Engineer: The target is an anti-sigma factor antagonist from Streptosporangiaceae: MVPPDDTAFEVVLGEPGECTVVHIHGAFDWVTSPPLKANVERLWDSLRGGCLVLDLGPMSFCDSTGVGTLIELLNGCRERGVRLVLAAPPAYLRGMLTTTGLIELFEVTETVEQALQGSAGGEAGAGHPSPSR

The starting binder is a nanobody: EVQLQASGGGLVQAGGSLRLSCAASRSISSIIIMGWYRQAPGKQRELVASILSNGWTYYPDSVKGRFAISRDNAENTVYLQMNSLKPEDTAVYYCNTWLGRGLEFWGQGTQVTVSS

The predicted pose of the binder on its target:
Amino acid sequence: MVPPDDTAFEVVLGEPGECTVVHIHGAFDWVTSPPLKANVERLWDSLRGGCLVLDLGPMSFCDSTGVGTLIELLNGCRERGVRLVLAAPPAYLRGMLTTTGLIELFEVTETVEQALQGSAGGEAGAGHPSPSR
Amino acid sequence: EVQLQASGGGLVQAGGSLRLSCAASRSISSIIIMGWYRQAPGKQRELVASILSNGWTYYPDSVKGRFAISRDNAENTVYLQMNSLKPEDTAVYYCNTWLGRGLEFWGQGTQVTVSS
């Protein structure tokens, strides 16, 4: 019935100094957000001083419990010097975060790639192009 | 569904205070996000305060330090304490909750008028 890889979220650990990315699939609600939170909490030591990207692009549904979990993760990240980024939030969620003012608490990017570029070392400021490959 | 009823508006002189109440038709203890919004004539509705069930609050700069949102789960009520009121705070004030995608509920508004 359920395939072995049909999970509510996937964690992709980064190398030291890189971001860890959590991909949230399907619903992010009262059922699925506690296991995600518990997984991230086990990673606090490896995340210290680094970056956590929550990829919301594959997410089809979010309720207020899911938003509550985002806030708890933000608190945990701030306590530990971890940069938290919300990547690719669906329009309804971005709209709700905007109208409630909660978007002011979060760093938000349109794509996971943008979130990772913000963390990459070696990129100069916008005025100085690098040699391309 | 949640029915919300805002009350406590009125006429007040600049520098004065008002306390708005938002009574809910059911228990708010499980409601994570509630907020107050306002709409002045000819303007779009704007946020004035949000509160989470864990007590976390947010205020835009225009009201920060002057307005305070609170919730009383036992009375199923959210409050907005408005101090140091200015004429530009004149608006109809609404309370709101969001329970999830497609589940946003608004109260009827209460008028606040601040005279100079």

How does it sit?

Analyst: Every structure here is computed, and every verdict on binding comes from prediction rather than measurement. Numbering runs sequentially along each chain, not by an antibody scheme.

The binder's CDR3 lies along target residues Ser60 to Ser64. Binder Ile33 and Trp98 meet the target's helical Val67 and Met96, while CDR2 covers target Ile71, Leu102 and Leu105. The binder's framework residues Tyr37 and Leu47 rest on target Thr99 and Thr100.

Engineer: Take Ile33 to Phe, Tyr58 to Asn and Leu99 to Glu. Ile33 touches target Val67 and Met96, Tyr58 meets target Gly101 and Glu104, and Leu99 shares a backbone hydrogen bond with target Ser64. Will this mutant bind worse?

Analyst: Yes, far worse by prediction. No reliable pose emerges, and the blame can't be divided among the edits.

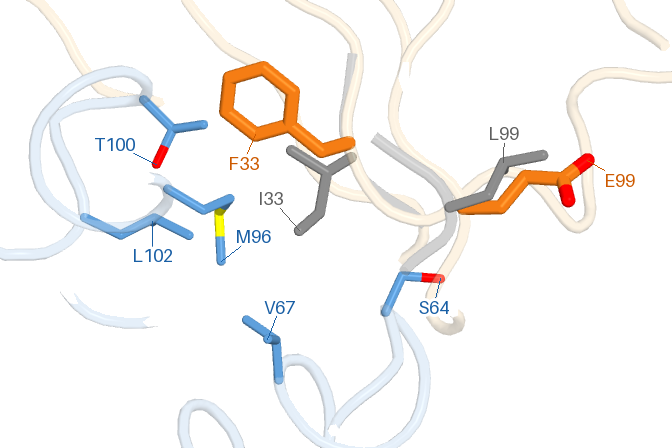
Ile33 to Phe and Leu99 to Glu, overlaid on the earlier pose near target Ser64, Val67 and Met96, with old side chains gray, new ones orange and target residues blue. Dashes in these pictures mark polar contacts in a single prediction; a bond that most other predictions lack is treated as absent in the text.

Engineer: Asn54 in CDR2 only grazes target Ile71. Does Asn54 to Ile enhance binding?

Analyst: No, it reduces predicted binding. The mutant's placement is uncertain, so contacts can't explain why.

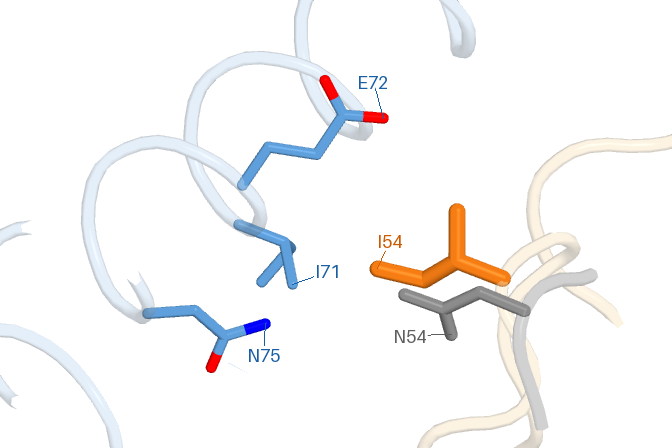
Asn54 to Ile, overlaid on the earlier pose near target Ile71, Glu72 and Asn75.

Engineer: Arg101 in CDR3 hydrogen-bonds to the backbone of target Ser60 and Cys62 and leans on target Phe61 and Tyr92. Does Arg101 to Pro make the association less stable?

Analyst: No, it is predicted to be far more stable, and this mutant becomes the incumbent. Proline gives up both hydrogen bonds but keeps both aromatic partners. Its compact ring probably suits that nonpolar patch, and it may stiffen the loop in a useful shape.

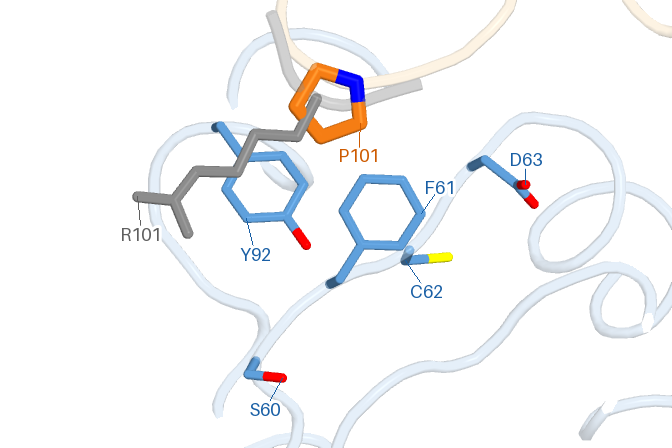
Arg101 to Pro beside target Ser60, Phe61, Cys62 and Tyr92.

Engineer: In this incumbent, CDR2's Trp56 touches target Leu105 and Pro129. Does Trp56 to Asp weaken or strengthen the grip?

Analyst: It weakens the modelled grip. Aspartate hydrogen-bonds to target Asn75, but the binder shifts and its Tyr58 leaves target Glu104. A small charged group seems a poor substitute for a broad ring here.

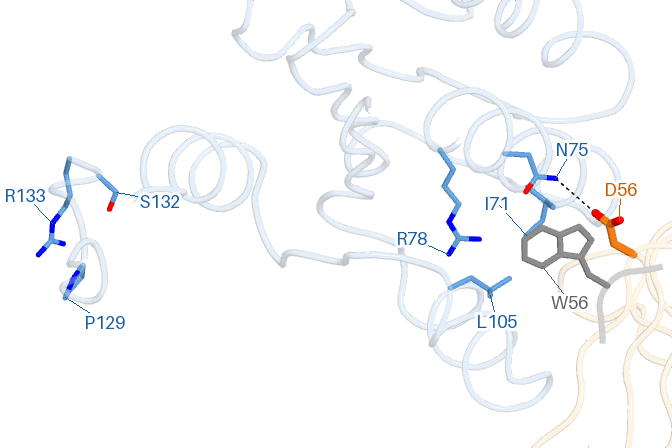
Trp56 to Asp near target Asn75, Leu105 and Pro129.

Engineer: Gly100 in CDR3 brushes target Cys62, Asp63 and Ser64. Would Gly100 to Tyr leave binding unaffected?

Analyst: No, predicted binding drops. Tyrosine reaches target Phe61 and Asp63, but binder Trp98 loses target Asp63 and Ser64, and binder Ile33 loses target Val67. Despite new contacts at target Thr99 and Thr100, the added bulk apparently disturbs more useful packing.

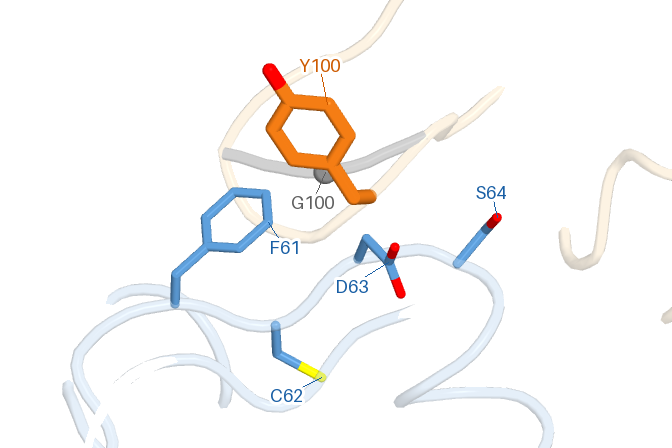
Gly100 to Tyr beside target Phe61, Asp63 and Ser64.

Engineer: Now Leu52 to Val, Tyr58 to Ala and Leu99 to Asn. In CDR2, Leu52 touches target Ile71 and Leu102, and Tyr58 touches target Gly101 and Glu104. Leu99 has its backbone bond to target Ser64. Will this mutant bind worse?

Analyst: No, it is predicted to bind better and becomes the incumbent, with Pro101 retained. Val52 keeps both partners, Ala58 keeps target Gly101, and Asn99 adds a hydrogen bond from its backbone to target Ser64. Binder Tyr37, Ser50 and Trp56 gain packing against target Thr99, Thr100 and Ile71, respectively. Smaller side chains may let CDR2 settle closer, though no single edit can be credited.

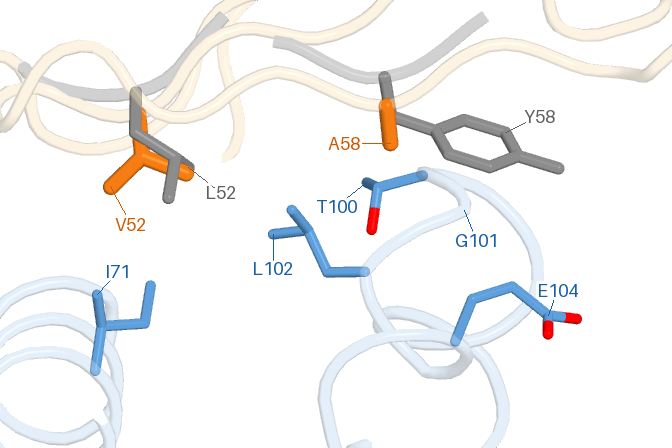
Tyr58 to Ala and Leu52 to Val near target Ile71, Gly101, Leu102 and Glu104.

Engineer: Ile31 in CDR1 has no lasting target contact, while Val52 and Asn99 sit as you describe. Does Ile31 to Phe, with Val52 to Leu and Asn99 to Leu, enhance binding?

Analyst: No, computed binding is about the same, so the incumbent stays. Phe31 finds no steady partner, Leu52 covers the same residues, and Leu99 keeps only the original backbone bond. Binder Ser50 loses its packing against target Thr100. These positions look tolerant, unless the effects cancel.

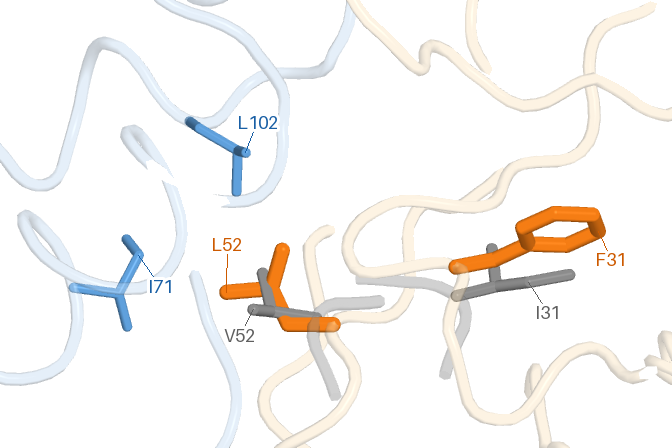
Val52 to Leu and Ile31 to Phe, with target Ile71 and Leu102.

Engineer: Ser50 in CDR2 sits against target Thr100 and hydrogen-bonds to its backbone. Does Ser50 to Leu make the association less stable?

Analyst: Yes, far less stable in the prediction. Leucine touches target Thr100 and Leu102 but has no hydroxyl for that bond. The pose moves, with binder Leu47 losing target Thr100 and binder Val52 losing target Leu102. Binder Ile33 and Tyr37 gain contacts with that threonine, apparently without compensating. This spot probably needs something small and polar.

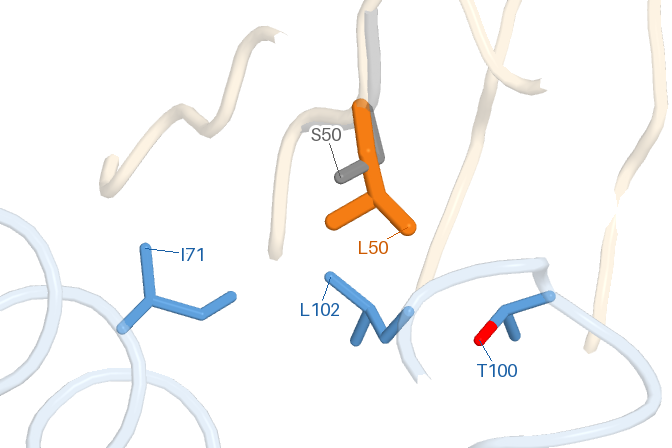
Ser50 to Leu near target Thr100 and Leu102, with the old binder overlaid on the new pose.

Engineer: Consider Ser50 to Thr, Asn54 to Gln and Pro101 to Met. The serine bonds to target Thr100, the asparagine skims target Ile71, and the proline meets target Phe61 and Tyr92. Is the grip weakened or strengthened?

Analyst: The predicted grip is greatly weakened. Threonine retains a hydroxyl, but with no dependable pose and other edits alongside, its own effect is unknown.

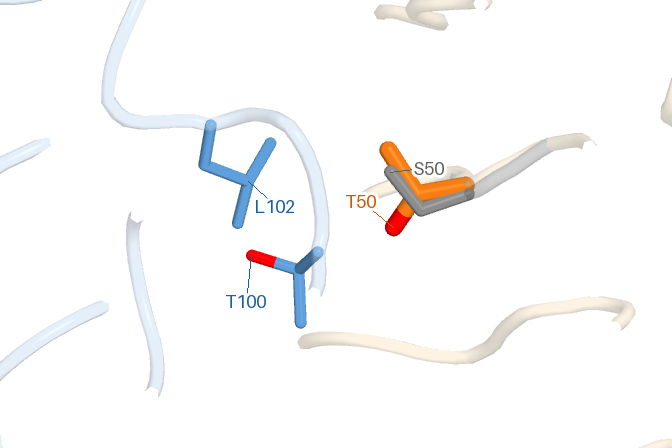
Ser50 to Thr, overlaid on the earlier pose near target Thr100 and Leu102.

Engineer: Given how lightly binder Asn54 touches target Ile71, would Asn54 to Arg leave binding unaffected?

Analyst: No, predicted binding drops sharply. The binder adopts a different pose, with arginine just brushing target Thr65. The contacts don't explain asparagine's value. Since isoleucine also loses here, asparagine may support the shape of the CDR2 turn.

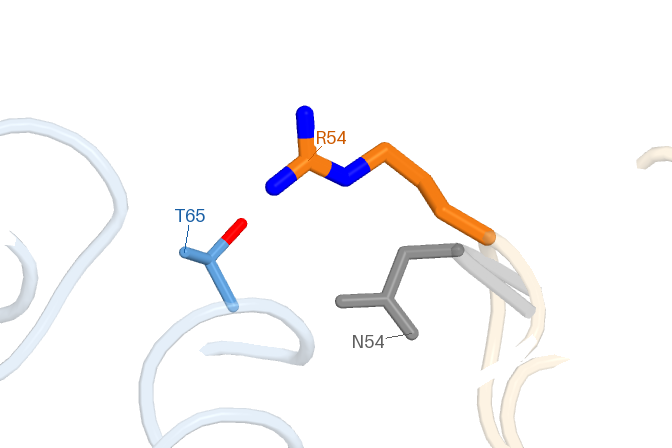
Asn54 to Arg near target Thr65, with the old binder overlaid on the new pose.

Engineer: Trp98 in CDR3 spans target Asp63, Ser64, Val67 and Met96. Is the Trp98 to Tyr mutant going to bind worse?

Analyst: Yes, it is expected to bind far worse. Tyrosine retains only target Met96. Binder Ile33 and Ser50 lose some packing, and binder Asn99 loses its bond to the backbone of target Ser64. The larger indole probably bridges the target's loop and helices in a way a single ring cannot.

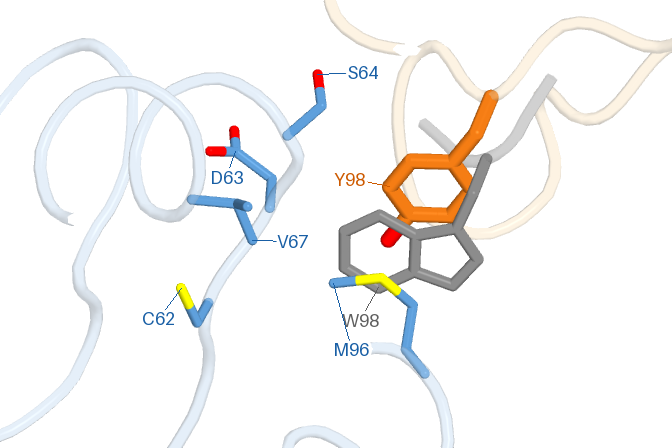
Trp98 to Tyr among target Asp63, Ser64, Val67 and Met96.

Engineer: Binder Ile33 now touches target Val67, Met96 and Leu102, Val52 meets target Ile71 and Leu102, and Asn99 bonds to target Ser64. Do Ile33 to Pro, Val52 to Ile and Asn99 to Leu together enhance binding?

Analyst: No, they greatly reduce predicted binding. Pro33 touches target Ser64 instead, Ile52 loses target Ile71, and Leu99 lacks the extra hydrogen bond, although binder Tyr37 gains one to target Thr99. Lost hydrophobic coverage is a plausible cause, but the edits aren't separated.

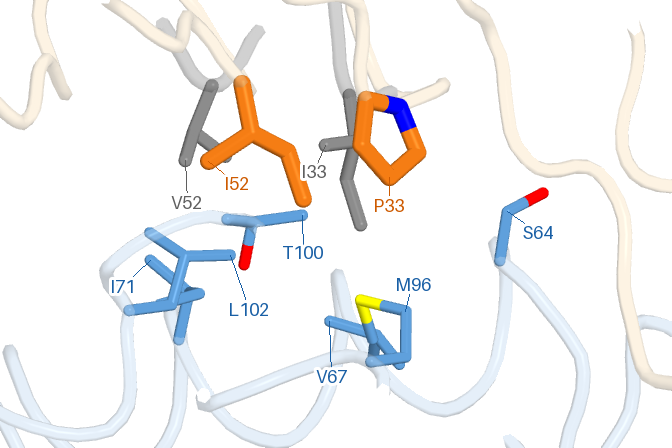
Ile33 to Pro and Val52 to Ile near target Ser64, Val67, Ile71, Met96 and Leu102.

Engineer: Binder Ala58 rests on target Gly101. Does Ala58 to Gly make the association less stable?

Analyst: Yes, the computed association is far less stable, with no trustworthy pose. Removing the methyl group may cost both packing and backbone rigidity. Tyrosine and alanine are both accommodated, so some side chain seems necessary.

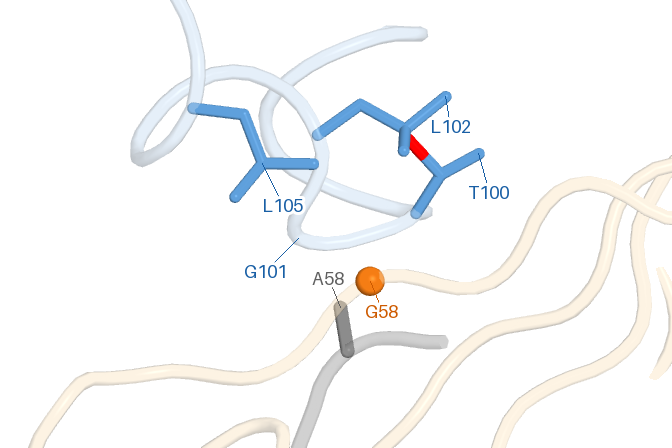
Ala58 to Gly, overlaid on the earlier pose near target Thr100, Gly101 and Leu102.

Engineer: What about Ile33 to Phe, Ser50 to Asn and Gly100 to Asp? The isoleucine covers target Val67, Met96 and Leu102, the serine bonds to target Thr100, and the glycine grazes target Asp63 and Ser64. Weaker grip or stronger?

Analyst: Far weaker, by prediction, and the placement is unresolved. Crowding or repulsion from target Asp63 could contribute, but both are conjecture.

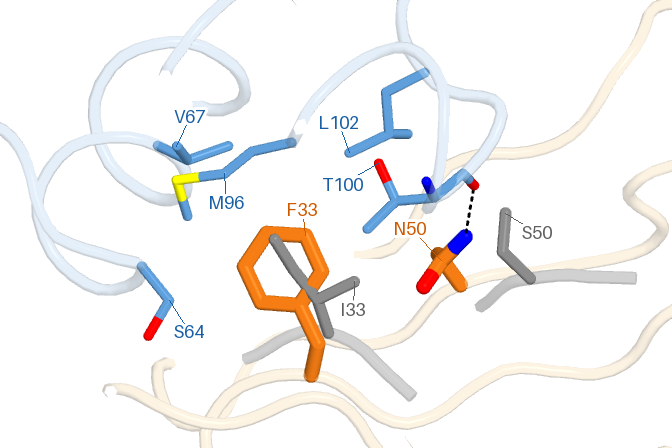
Ile33 to Phe and Ser50 to Asn, with target Val67, Met96, Thr100 and Leu102.

Engineer: Binder Pro101 lies against target Phe61 and Tyr92. Is it true that Pro101 to Trp would leave binding unaffected?

Analyst: No, modelled binding falls steeply. Tryptophan keeps only target Phe61, and the binder shifts. Its Ile32 loses target Ser64, its Ile33 loses target Val67, and its Asn99 loses the bond to that serine's backbone. The site seems to favor a compact ring over a large aromatic one.

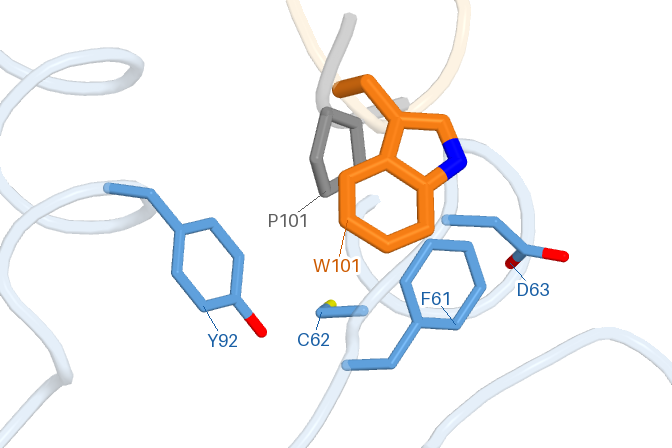
Pro101 to Trp beside target Phe61 and Tyr92.

Engineer: Take Asn99 to Leu, Pro101 to Leu and Leu103 to Asp, all in CDR3. The asparagine bonds to target Ser64, the proline meets that aromatic pair, and Leu103 has no consistent target contact. Will this mutant bind worse?

Analyst: Yes, far worse in the prediction. Leu101 misses target Tyr92, Leu99 bonds to target Ser64 but no longer to its backbone, and Asp103 finds no steady partner. Binder Ser50 also loses packing. Losing proline is a reasonable suspect, though it isn't isolated here.

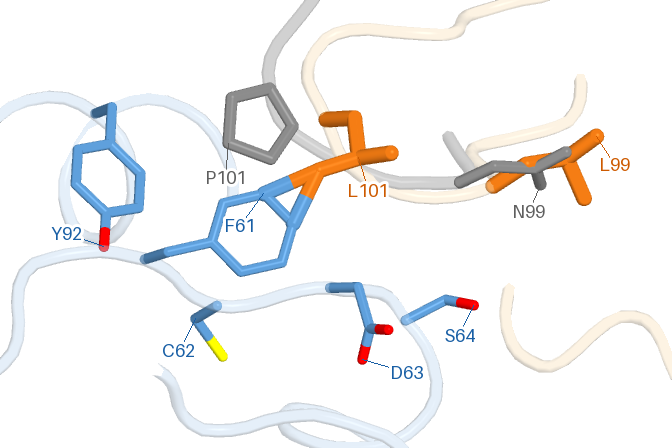
Pro101 to Leu and Asn99 to Leu near target Phe61, Ser64 and Tyr92.

Engineer: Binder Ser50 bonds to target Thr100, Ala58 touches target Gly101, and Gly100 skims target Asp63 and Ser64. Does combining Ser50 to Tyr, Ala58 to Phe and Gly100 to Arg enhance binding?

Analyst: No, predicted binding is greatly reduced, and no convincing pose appears. Each edit puts a large side chain where a small residue sits, so crowding is plausible.

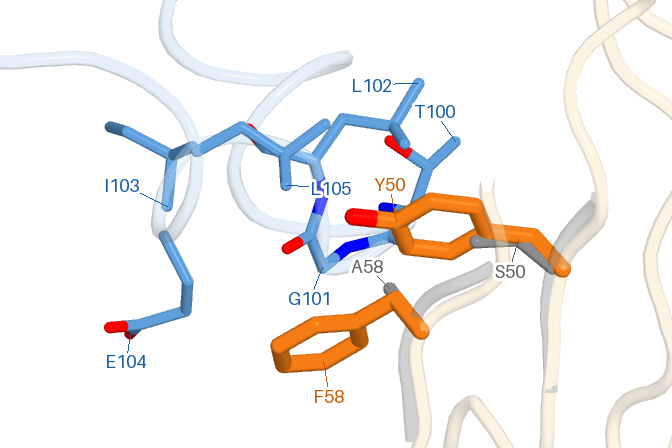
Ser50 to Tyr and Ala58 to Phe, overlaid on the earlier pose near target Thr100, Gly101 and Leu102.

Engineer: Which design comes out best overall?

Analyst: The incumbent carrying Leu52 to Val, Tyr58 to Ala, Leu99 to Asn and Arg101 to Pro. It is predicted to bind far better than the start, with a confidently modelled interface.

Its sequence is: EVQLQASGGGLVQAGGSLRLSCAASRSISSIIIMGWYRQAPGKQRELVASIVSNGWTAYPDSVKGRFAISRDNAENTVYLQMNSLKPEDTAVYYCNTWNGPGLEFWGQGTQVTVSS

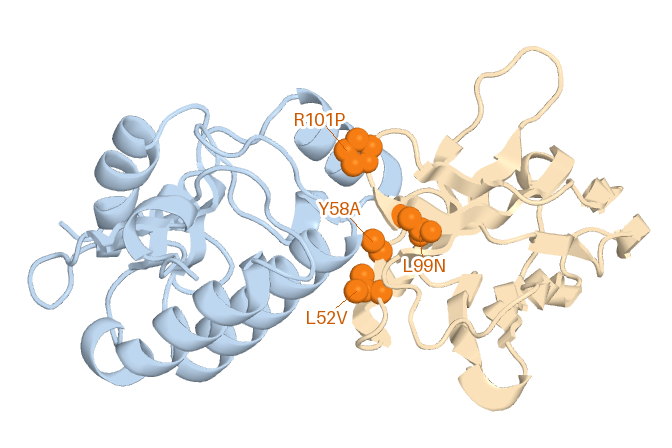
The final complex, with the target pale blue, the binder pale orange and side chains that differ from the start as orange spheres.

Engineer: So what does this target want from a binder?

Analyst: The predictions favor hydrophobic coverage of its helices, with binder Trp98 and Ile33 over target Val67 and Met96, and binder Trp56 over target Ile71, Leu74 and Leu105. They favor a compact proline at binder position 101 against target Phe61 and Tyr92, and a small hydrogen-bonding Ser50 against the backbone of target Thr100.

Elsewhere on the binder, position 52 appears to accept valine or leucine. Position 99 bonds through its backbone, which may be why asparagine and leucine both fit. Alanine serves at 58, while glycine fares far worse.

The predictions argue against bulk at binder positions 50, 100 and 101, and against shrinking either interface tryptophan. They also favor keeping binder Asn54 and Gly100: a residue that hardly meets the target can still be costly to replace.